Learning from a computed binder, one change at a time

The target here is a GH18 domain-containing protein from Alistipes sp. An66, and the binder is a small protein of 68 residues. The lesson works by trial: each mutant changes one or two binder residues, and is compared with the parent sequence, meaning the best design so far. Structures and binding effects alike were calculated, and nothing was measured in a laboratory.

Target sequence: MITSCAKDAMEPQVDAAVVSTTRAYGDKTPKVMAYIEVNDTNPLNAMLYRMDGEPFIDIVTIFAANIRANGTEPQLWLNDNVTKILVPDAGSTTTGHYKYVQPIRQDGGKVLMTILGDHQRVGVANLTEANQEKFAEILAWAVEEYQLDGIDFDDVHI
Starting binder sequence: MDDDDDDVIRVSIYLLNKEGDPVLLRPTFYDEDELEEFFEMLEKLIEEQGIDFEIVVVDDDTRERDFE

The predicted pose of the binder on its target:
């Protein structure tokens, strides 16, 4: 049942103002996605653009991590700037994703990490079945480790 | 991924506030109603922020260049 969501989705509650005046952050349409090239741009810039006191940008993509070959296996590779955004210093709760990802998520945004496909050698389409599964496990680990909301696969860049 | 559909509208928009804090927006629209709603929201953003924006509309994604 998808609910049917329906029963509640259209008006989670018929409490006074829920349907008529209040929108949860993230319910606006269309969704706005910002592409943040972290070599040049602070991801927190996304939070600076506000409409009616709410963030205008719903989805922030951290551009970009790479898939690379390490011998015969895929690996996720982060340059220094992406590492600064995602990887806290040892023991820190104020660096890495704590500083650059969590504020966006707490503001209601979704944060994705873009995987730059290897235009020549290593990409998802080129992996063996075993290596596809291995890479998917690496990405699942990264989502959890870096406190992300997901992964963006996009070869189209600025 | 929707930017691979043959009927989608892709627009790249740079927003740049006075402090030079850019964001690149890459919306994808499936019809003219979504396009119109997006630009209505964008106008509201520009008015409420009270800052100068430069909007550059690009039909394709050619900013990454092939390097030899």
């Amino acid at each position: 049942m998808i609910t049917s969501c329906a029963k509640d989705a259209m008006e989670p509650q018929v409490d006074a103002a829920v349907v008529s005046t209040t929108r949860a952050y993230g319910d606006k349409t269309p969704k706005v996605m910002a592409y943040i090239e972290v070599n040049d741009t602070n991801p927190l810039n996304a939070m600076l653009y506000r409409m009616d006191g709410e963030p205008f940008i719903d989805i922030v993509t951290i551009f970009a991590a790479n898939i690379r070959a390490n011998g015969t296996e895929p690996q996720l590779w982060l340059n220094d700037n992406v590492t600064k955004i995602l990887v806290p210093d040892a023991g820190s709760t104020t660096t890495g994703h704590y500083k650059y990802v969590q504020p966006i998520r707490q503001d209601g945004g979704k944060v994705l990490m873009t995987i730059l496909g290897d235009h020549q050698r290593v990409g998802v389409a080129n992996l063996t079945e075993a290596n596809q599964e291995k890479f998917a496990e690496i990405l699942a680990w990264a989502v959890e480790e870096y406190q992300l909301d997901g992964i963006d696969f996009d070869d189209v860049h600025i | 991924m929707d930017d691979d559909d043959d009927d989608v509208i892709r627009v790249s928009i740079y927003l740049l506030n006075k402090e030079g804090d850019p964001v690149l927006l890459r919306p994808t629209f499936y019809d003219e109603d979504e396009l119109e709603e997006f630009f209505e929201m964008l106008e509201k953003l520009i008015e409420e922020q009270g800052i100068d924006f430069e909007i550059v509309v690009v039909d394709d994604d050619t900013r990454e260049r092939d390097f030899e």

In its modelled pose, the starting binder met the target with two strands and a helix. Its second strand paired with a target strand, with backbone hydrogen bonds from the binder's Leu24 to target Tyr35 and from Arg26 to target Met33. Beside them, the binder's Leu25 sat on target Val32, Ala34 and Ile57. The first strand reached target Tyr49 through the backbones of Leu15 and Asn17. The helix covered target loops: Met41 lay against Lys28, Pro30 and Met51, Leu45 against Tyr49, Arg50 and Phe56, and Lys44 formed a salt bridge with Asp52. For each mutant below, try to guess the result from the old contacts before reading on.

The first mutant was L42D + E64R. The binder's Leu42, on the helix, lightly touched target Phe56, and its Glu64, in a loop near the end of the chain, made slight contact with target Phe63 and Ile158. Applied to the parent sequence, L42D + E64R was predicted to disfavor binding strongly. The model could not place this mutant reliably, so there are no new contacts to read. A charged aspartate in place of an oily leucine near Phe56 may have hurt, but the pair was not separated. The parent sequence stayed as it was.

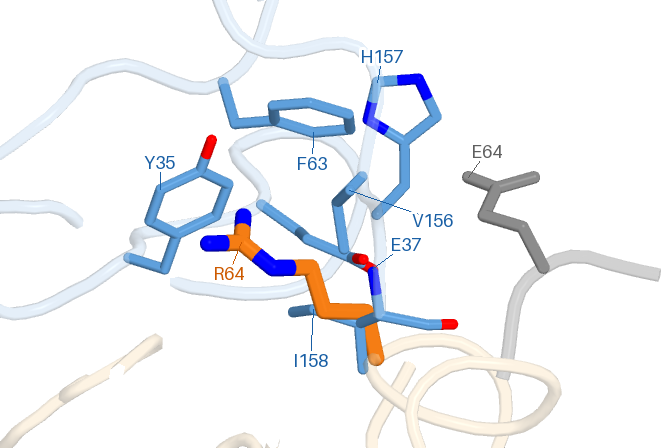
E64R, laid onto the earlier pose, with the old side chain in gray, the new one in orange and target residues including Phe63 and Ile158 in blue. In every panel, a dashed line is a polar contact in that particular model; the text follows the consensus of the predictions, so the two can differ.

Next came L24E + I51V. The binder's Leu24, on the second strand, shared backbone hydrogen bonds with target Tyr35, while Ile51, in the loop after the helix, had no lasting contact. What L24E + I51V produced, where the target was concerned, was much tighter predicted binding. Glu24 kept the strand pairing and also rested against Tyr35, though close to the like charge of target Glu37. Val51 now touched target Tyr49, and the binder's Tyr30 gained contacts with target Pro30 and Lys31. The contacts do not show which change mattered more. Both were carried forward.

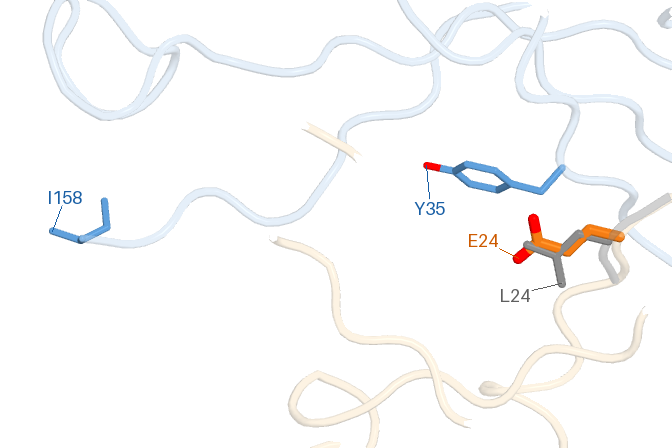
L24E beside target Tyr35 and Ile158.

The third mutant was L15P + Q49S. The binder's Leu15, on the first strand, made a backbone hydrogen bond to target Tyr49 and lay against Tyr49 and Phe56. Gln49, near the end of the helix, used its side chain to hydrogen-bond the backbone of target Leu48 and Arg50. Variant L15P + Q49S, scored against the target, showed a large predicted loss in affinity. No dependable pose came out of the model. Proline generally fits poorly within a strand, which may be part of the reason, but the two changes were tested only together. Neither was kept.

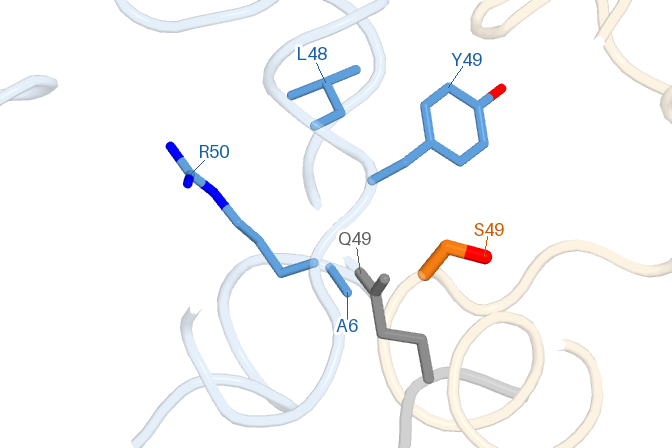
Q49S near target Leu48, Tyr49 and Arg50.

Then the helix was changed with E37L + E48Q. The binder's Glu37 only brushed target Thr29 and Pro30. Glu48 lay on target Met51 and hydrogen-bonded the backbone of Asp52, with its own negative charge close to that aspartate. Applied to the parent sequence, E37L + E48Q was predicted to favor binding. Leu37 still only brushed the same two residues, while Gln48 hydrogen-bonded both the backbone and the side chain of Asp52. Removing a negative charge beside Asp52 probably helped, although E37L cannot be ruled out as a contributor. Both changes joined the parent sequence.

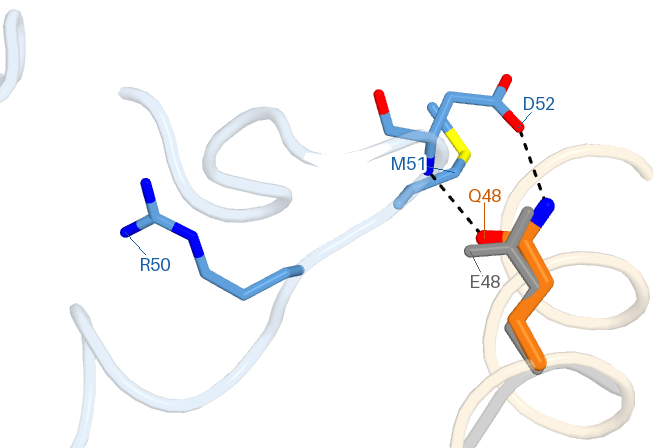
E48Q facing target Arg50, Met51 and Asp52.

The next mutant was Q49E + R63Y. Gln49 of the binder still hydrogen-bonded the backbone of target Leu48 and Arg50, and Arg63, in a late loop, had no steady contact. What Q49E + R63Y produced, where the target was concerned, was essentially unaltered predicted binding. Glu49 lost those hydrogen bonds and only skimmed Arg50, and Tyr63 found no firm partner. The hydrogen bonds at position 49 may therefore matter less than they appear to, unless R63Y masked a cost. The parent sequence was unchanged.

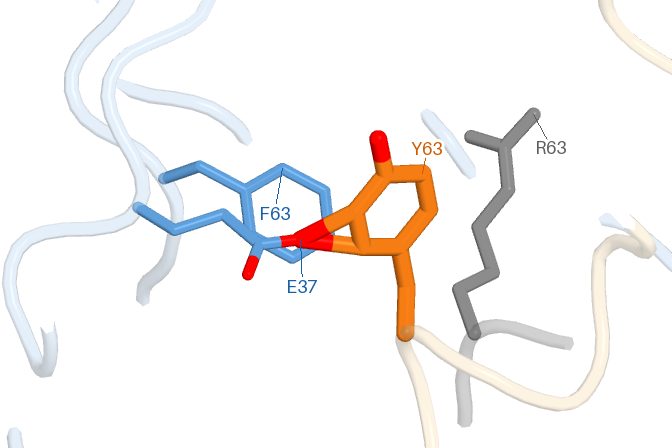
R63Y, with the old binder laid onto the new pose, near target Glu37 and Phe63.

L25Y changed a single residue in the middle of the second strand. The binder's Leu25 sat against target Val32, Ala34 and Ile57. Variant L25Y, scored against the target, showed a large predicted loss in affinity. The model gave no trustworthy placement. Tyrosine is bulkier than leucine and carries a polar hydroxyl, so it was probably a poor fit among these small and oily residues. Leu25 was retained.

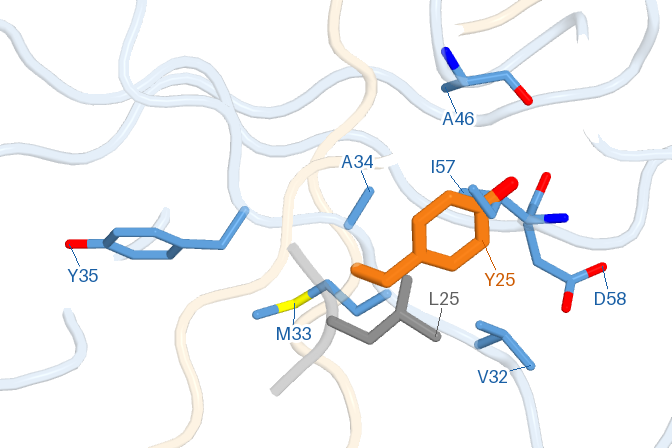
L25Y, laid onto the earlier pose, among target Val32, Ala34 and Ile57.

The same position changed again in D21E + L25E. The binder's Asp21, at the start of the second strand, lay on target Asn45 and Leu48 and made a backbone hydrogen bond to Tyr49, while Leu25 held the oily site just described. Applied to the parent sequence, D21E + L25E was predicted to disfavor binding strongly. Again no reliable pose was found. Placing a charge at position 25 is the likelier problem, because D21E keeps the same charge, but this mutant alone does not prove it. Neither change was kept.

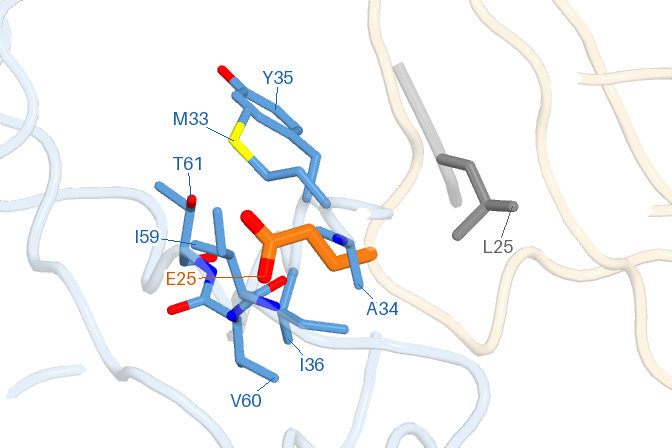
L25E, laid onto the earlier pose, near target Ala34, Tyr35 and Ile36.

N17E changed the first strand. The binder's Asn17 made a backbone hydrogen bond to target Tyr49 and rested on the same residue. What N17E produced, where the target was concerned, was much weaker predicted binding. Glu17 touched Leu48 and Tyr49 and hydrogen-bonded Tyr49 through its side chain, but the backbone bond was gone. The neighboring Asp21 also lost its contacts with Asn45, Leu48 and Tyr49. The longer, charged side chain may have disturbed this edge of the interface. Asn17 stayed.

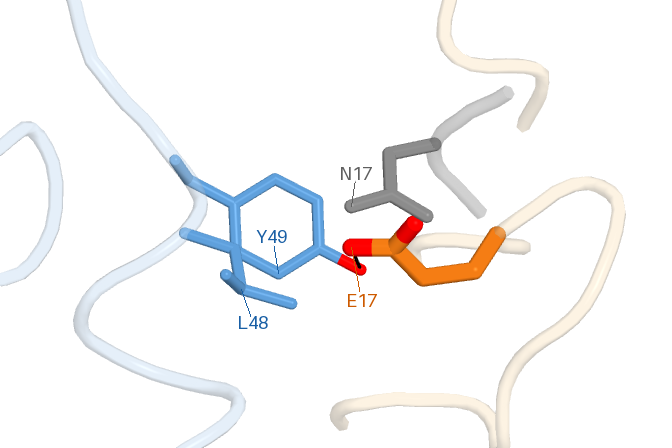
N17E at target Leu48 and Tyr49.

P27Q came next, on the second strand. The binder's Pro27 had no steady contact with the target. Variant P27Q, scored against the target, showed a predicted gain in affinity. The Gln27 side chain hydrogen-bonded the backbone of target Lys31 and Met33 and lay on Val32. Some contacts of the binder's Phe29 and Tyr30 were lost in exchange. A polar side chain able to hydrogen-bond exposed backbone is the likely benefit, and here only one change was made. P27Q was carried forward.

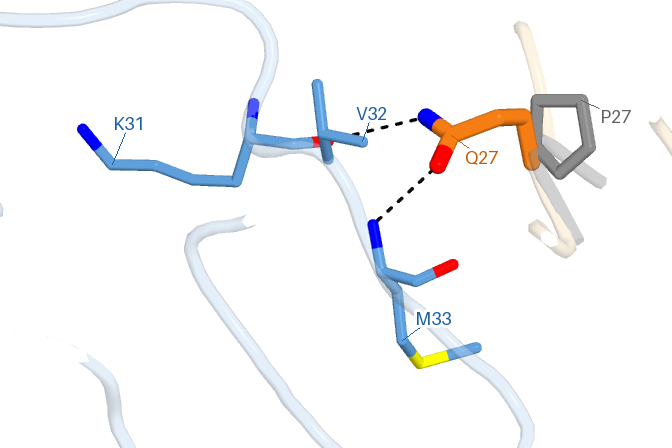
P27Q reaching target Lys31, Val32 and Met33.

E34D shortened an acidic side chain at the start of the helix. The binder's Glu34 only grazed target Pro30. Applied to the parent sequence, E34D was predicted to be about neutral for binding. Asp34 grazed the same proline. With the charge kept and so little contact at stake, a small effect is unsurprising. The parent sequence kept Glu34.

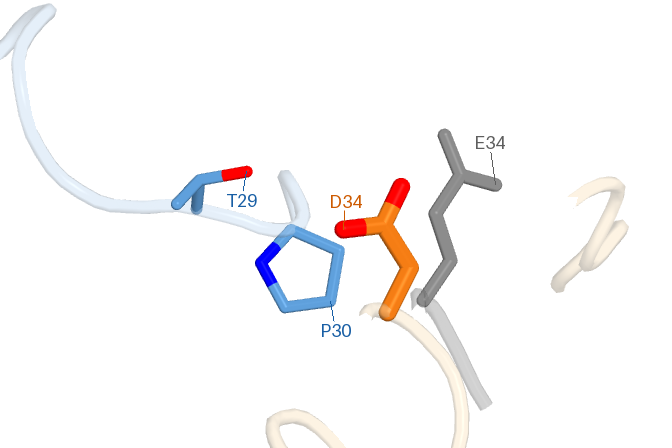
E34D near target Thr29 and Pro30.

L16E + P22T changed both strands. The binder's Leu16 lightly touched target Tyr49, and Pro22 made a backbone hydrogen bond to target Asn45. What L16E + P22T produced, where the target was concerned, was roughly unaltered predicted binding. Glu16 made a backbone hydrogen bond to Tyr49, and Thr22 kept the one to Asn45. Because these were backbone contacts, the side chains may have had little influence. Neither change was adopted.

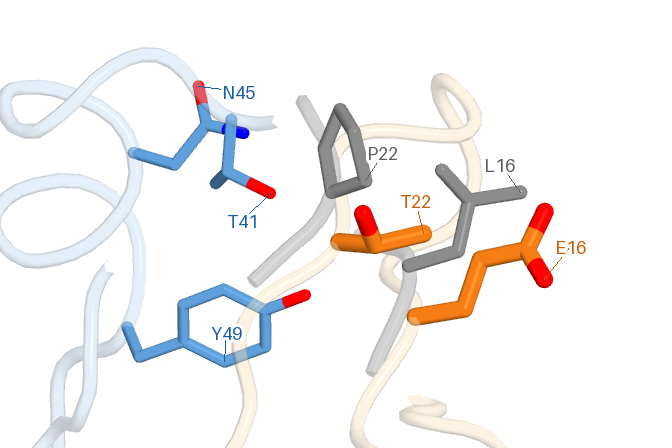
L16E and P22T around target Thr41, Asn45 and Tyr49.

Q27M + F67S returned to position 27. The binder's Gln27 hydrogen-bonded the backbone of Lys31 and Met33 and lay on Val32, while Phe67, near the chain's end, lightly touched target Leu116. Variant Q27M + F67S, scored against the target, showed about no predicted change in affinity. Met27 kept the contact with Val32 but lost the hydrogen bonds, and Ser67 had no steady partner. Methionine's oily contact may make up for the lost bonds. Gln27 and Phe67 were retained.

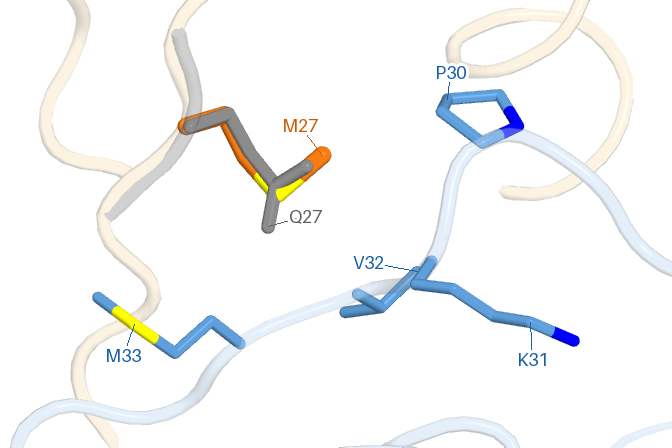
Q27M beside target Lys31, Val32 and Met33.

R26H + L45W paired a strand change with a helix change. The binder's Arg26 shared backbone hydrogen bonds with target Met33 and lay on Tyr35, and Leu45 sat against Tyr49, Arg50 and Phe56. Applied to the parent sequence, R26H + L45W was predicted to disfavor binding strongly. His26 kept its contacts. Trp45 touched Tyr49, Met51 and Phe56 and hydrogen-bonded the backbone of Arg50, but the whole pose shifted, and Gln49 and Val51 lost contacts with Tyr49. Tryptophan's bulk may have forced the shift, though the pair was never split. Neither change was kept.

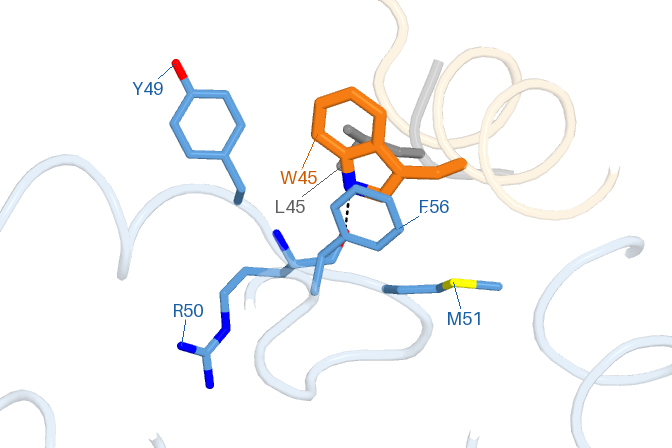
L45W, with the old binder laid onto the new pose, near target Tyr49, Arg50, Met51 and Phe56.

L16Y tested position 16 alone. The binder's Leu16 lightly touched target Tyr49. What L16Y produced, where the target was concerned, was weaker predicted binding. Tyr16 touched Tyr49 just as lightly, but nearby Asn17 no longer rested on Tyr49, and Asp21 lost its contact with Leu48 and its backbone bond to Tyr49. The larger aromatic ring may have unsettled its neighbors. Leu16 stayed.

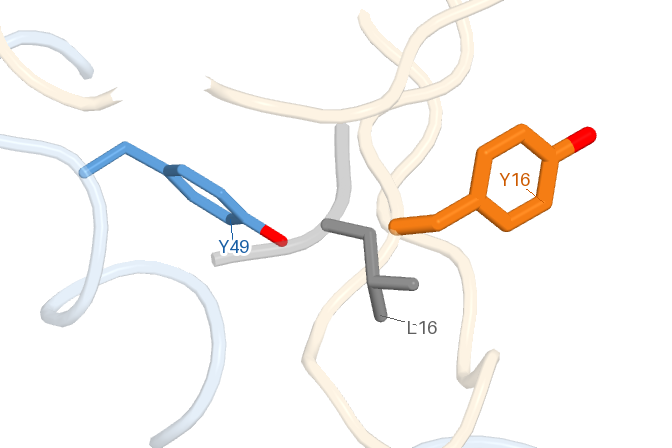
L16Y near target Tyr49.

Q27M + E68N gave methionine a second test with a different partner. Gln27 of the binder had the contacts described before, and Glu68, the last residue, had no steady one. Variant Q27M + E68N, scored against the target, showed about no predicted change in affinity. Met27 again lay on Val32 without the hydrogen bonds, and Asn68 only brushed target Trp77 and Asn79. This agrees with the earlier hint that an oily side chain can replace glutamine here. The parent sequence was left alone.

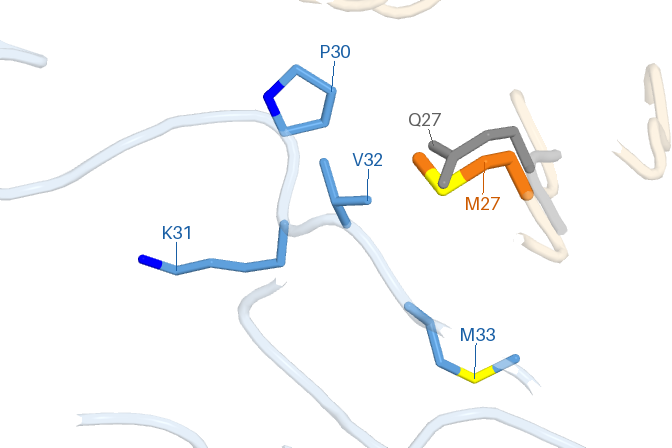
Q27M, seen with target Pro30, Lys31, Val32 and Met33.

E64Y changed a late loop residue. The binder's Glu64 had no steady contact with the target. Applied to the parent sequence, E64Y was predicted to be about neutral for binding. Tyr64 made only a glancing contact with target Leu116, probably too little to matter. Glu64 was kept.

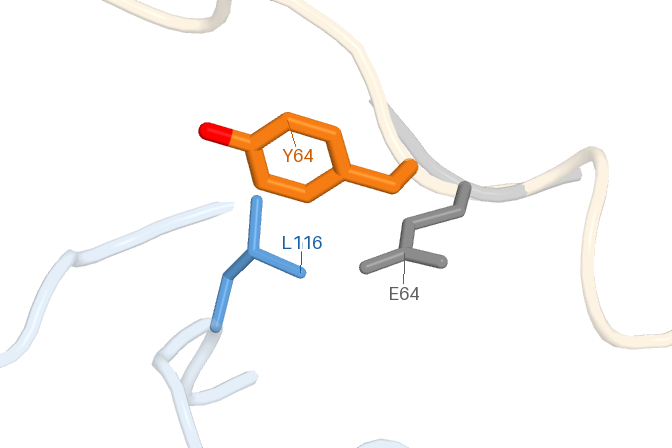
E64Y near target Leu116.

D21K reversed a charge on the second strand. The binder's Asp21 lay on target Asn45 and Leu48 and made a backbone hydrogen bond to Tyr49. What D21K produced, where the target was concerned, was about unaltered predicted binding. Lys21 kept all of these contacts, so the charge of this side chain seems to matter little. Asp21 remained in the parent sequence.

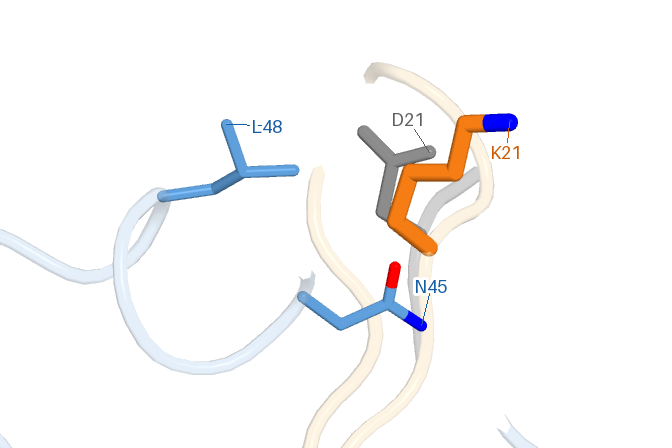
D21K beside target Asn45 and Leu48.

E24V + L25M changed neighbors on the second strand. The binder's Glu24 shared backbone hydrogen bonds with target Tyr35, and Leu25 sat against Val32, Ala34 and Ile57. Variant E24V + L25M, scored against the target, showed a predicted loss in affinity. Val24 kept the strand pairing, while Met25 held Val32, gained Phe56 and lost Ala34 and Ile57. Methionine is oily too, but its different shape may suit the site less well; the share due to E24V is unknown. Neither change was kept.

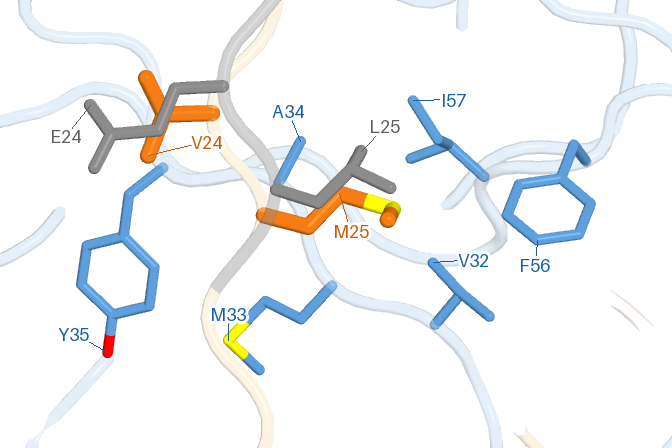
E24V and L25M along target Val32, Ala34, Tyr35, Phe56 and Ile57.

R26Y changed the neighboring strand position. The binder's Arg26 shared backbone hydrogen bonds with target Met33 and lay on Tyr35. Applied to the parent sequence, R26Y was predicted to be about neutral for binding. Tyr26 kept both contacts, which suggests that an aromatic side chain can stand in for arginine against Tyr35. Arg26 was retained.

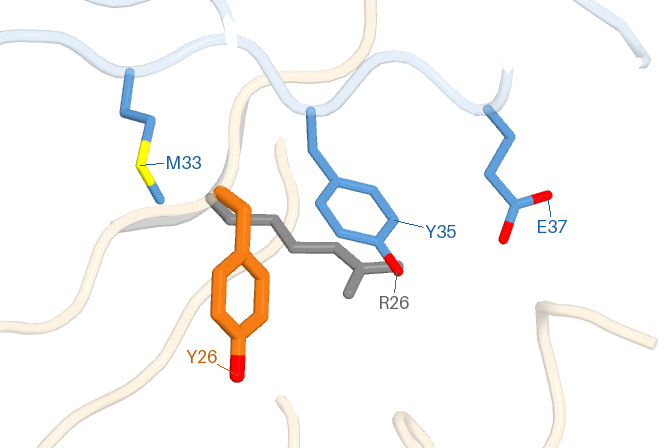
R26Y near target Met33, Tyr35 and Glu37.

The best design was therefore the parent sequence left by P27Q, which carries L24E, I51V, E37L, E48Q and P27Q. It was predicted to bind far better than the starting design, with a confidently modelled interface.

Final binder sequence: MDDDDDDVIRVSIYLLNKEGDPVELRQTFYDEDELELFFEMLEKLIEQQGVDFEIVVVDDDTRERDFE

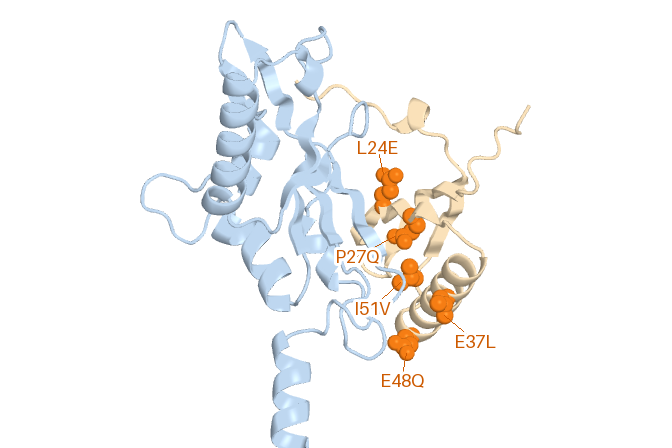
The whole final complex, with the target in pale blue, the binder in pale orange and the changed side chains as orange spheres.

What does this target want from a binder? The predictions favor a strand that pairs with target Met33 and Tyr35 and places an oily side chain at binder position 25, against Val32, Ala34 and Ile57. Leucine was the best residue tried there. Tyrosine alone was much worse, and the mutants carrying glutamate or methionine also lost ground, though each had a second change.

At position 27, the predictions favor a side chain that lies on Val32. Glutamine adds hydrogen bonds to the target backbone, and methionine looked about as good in two pairings. At position 48, a neutral hydrogen-bonding side chain such as glutamine appears to suit Asp52 better than glutamate, with the caution that E37L came with it. Lys44, which forms a salt bridge with Asp52, was never varied, but its opposite charge makes sense there. Glutamate at 24 and valine at 51 arrived together in a large gain, so their shares remain unknown.

Around target Tyr49, the first strand is best left undisturbed: glutamate at 17 and tyrosine at 16 were both predicted to weaken binding. Proline at 15, aspartate at 42 and tryptophan at 45 each appeared in a much weaker pair, so they are risks, not proven faults. Positions 21, 26, 34 and 64 each accepted a single change with little predicted effect, and are freer places to adjust other properties of the binder.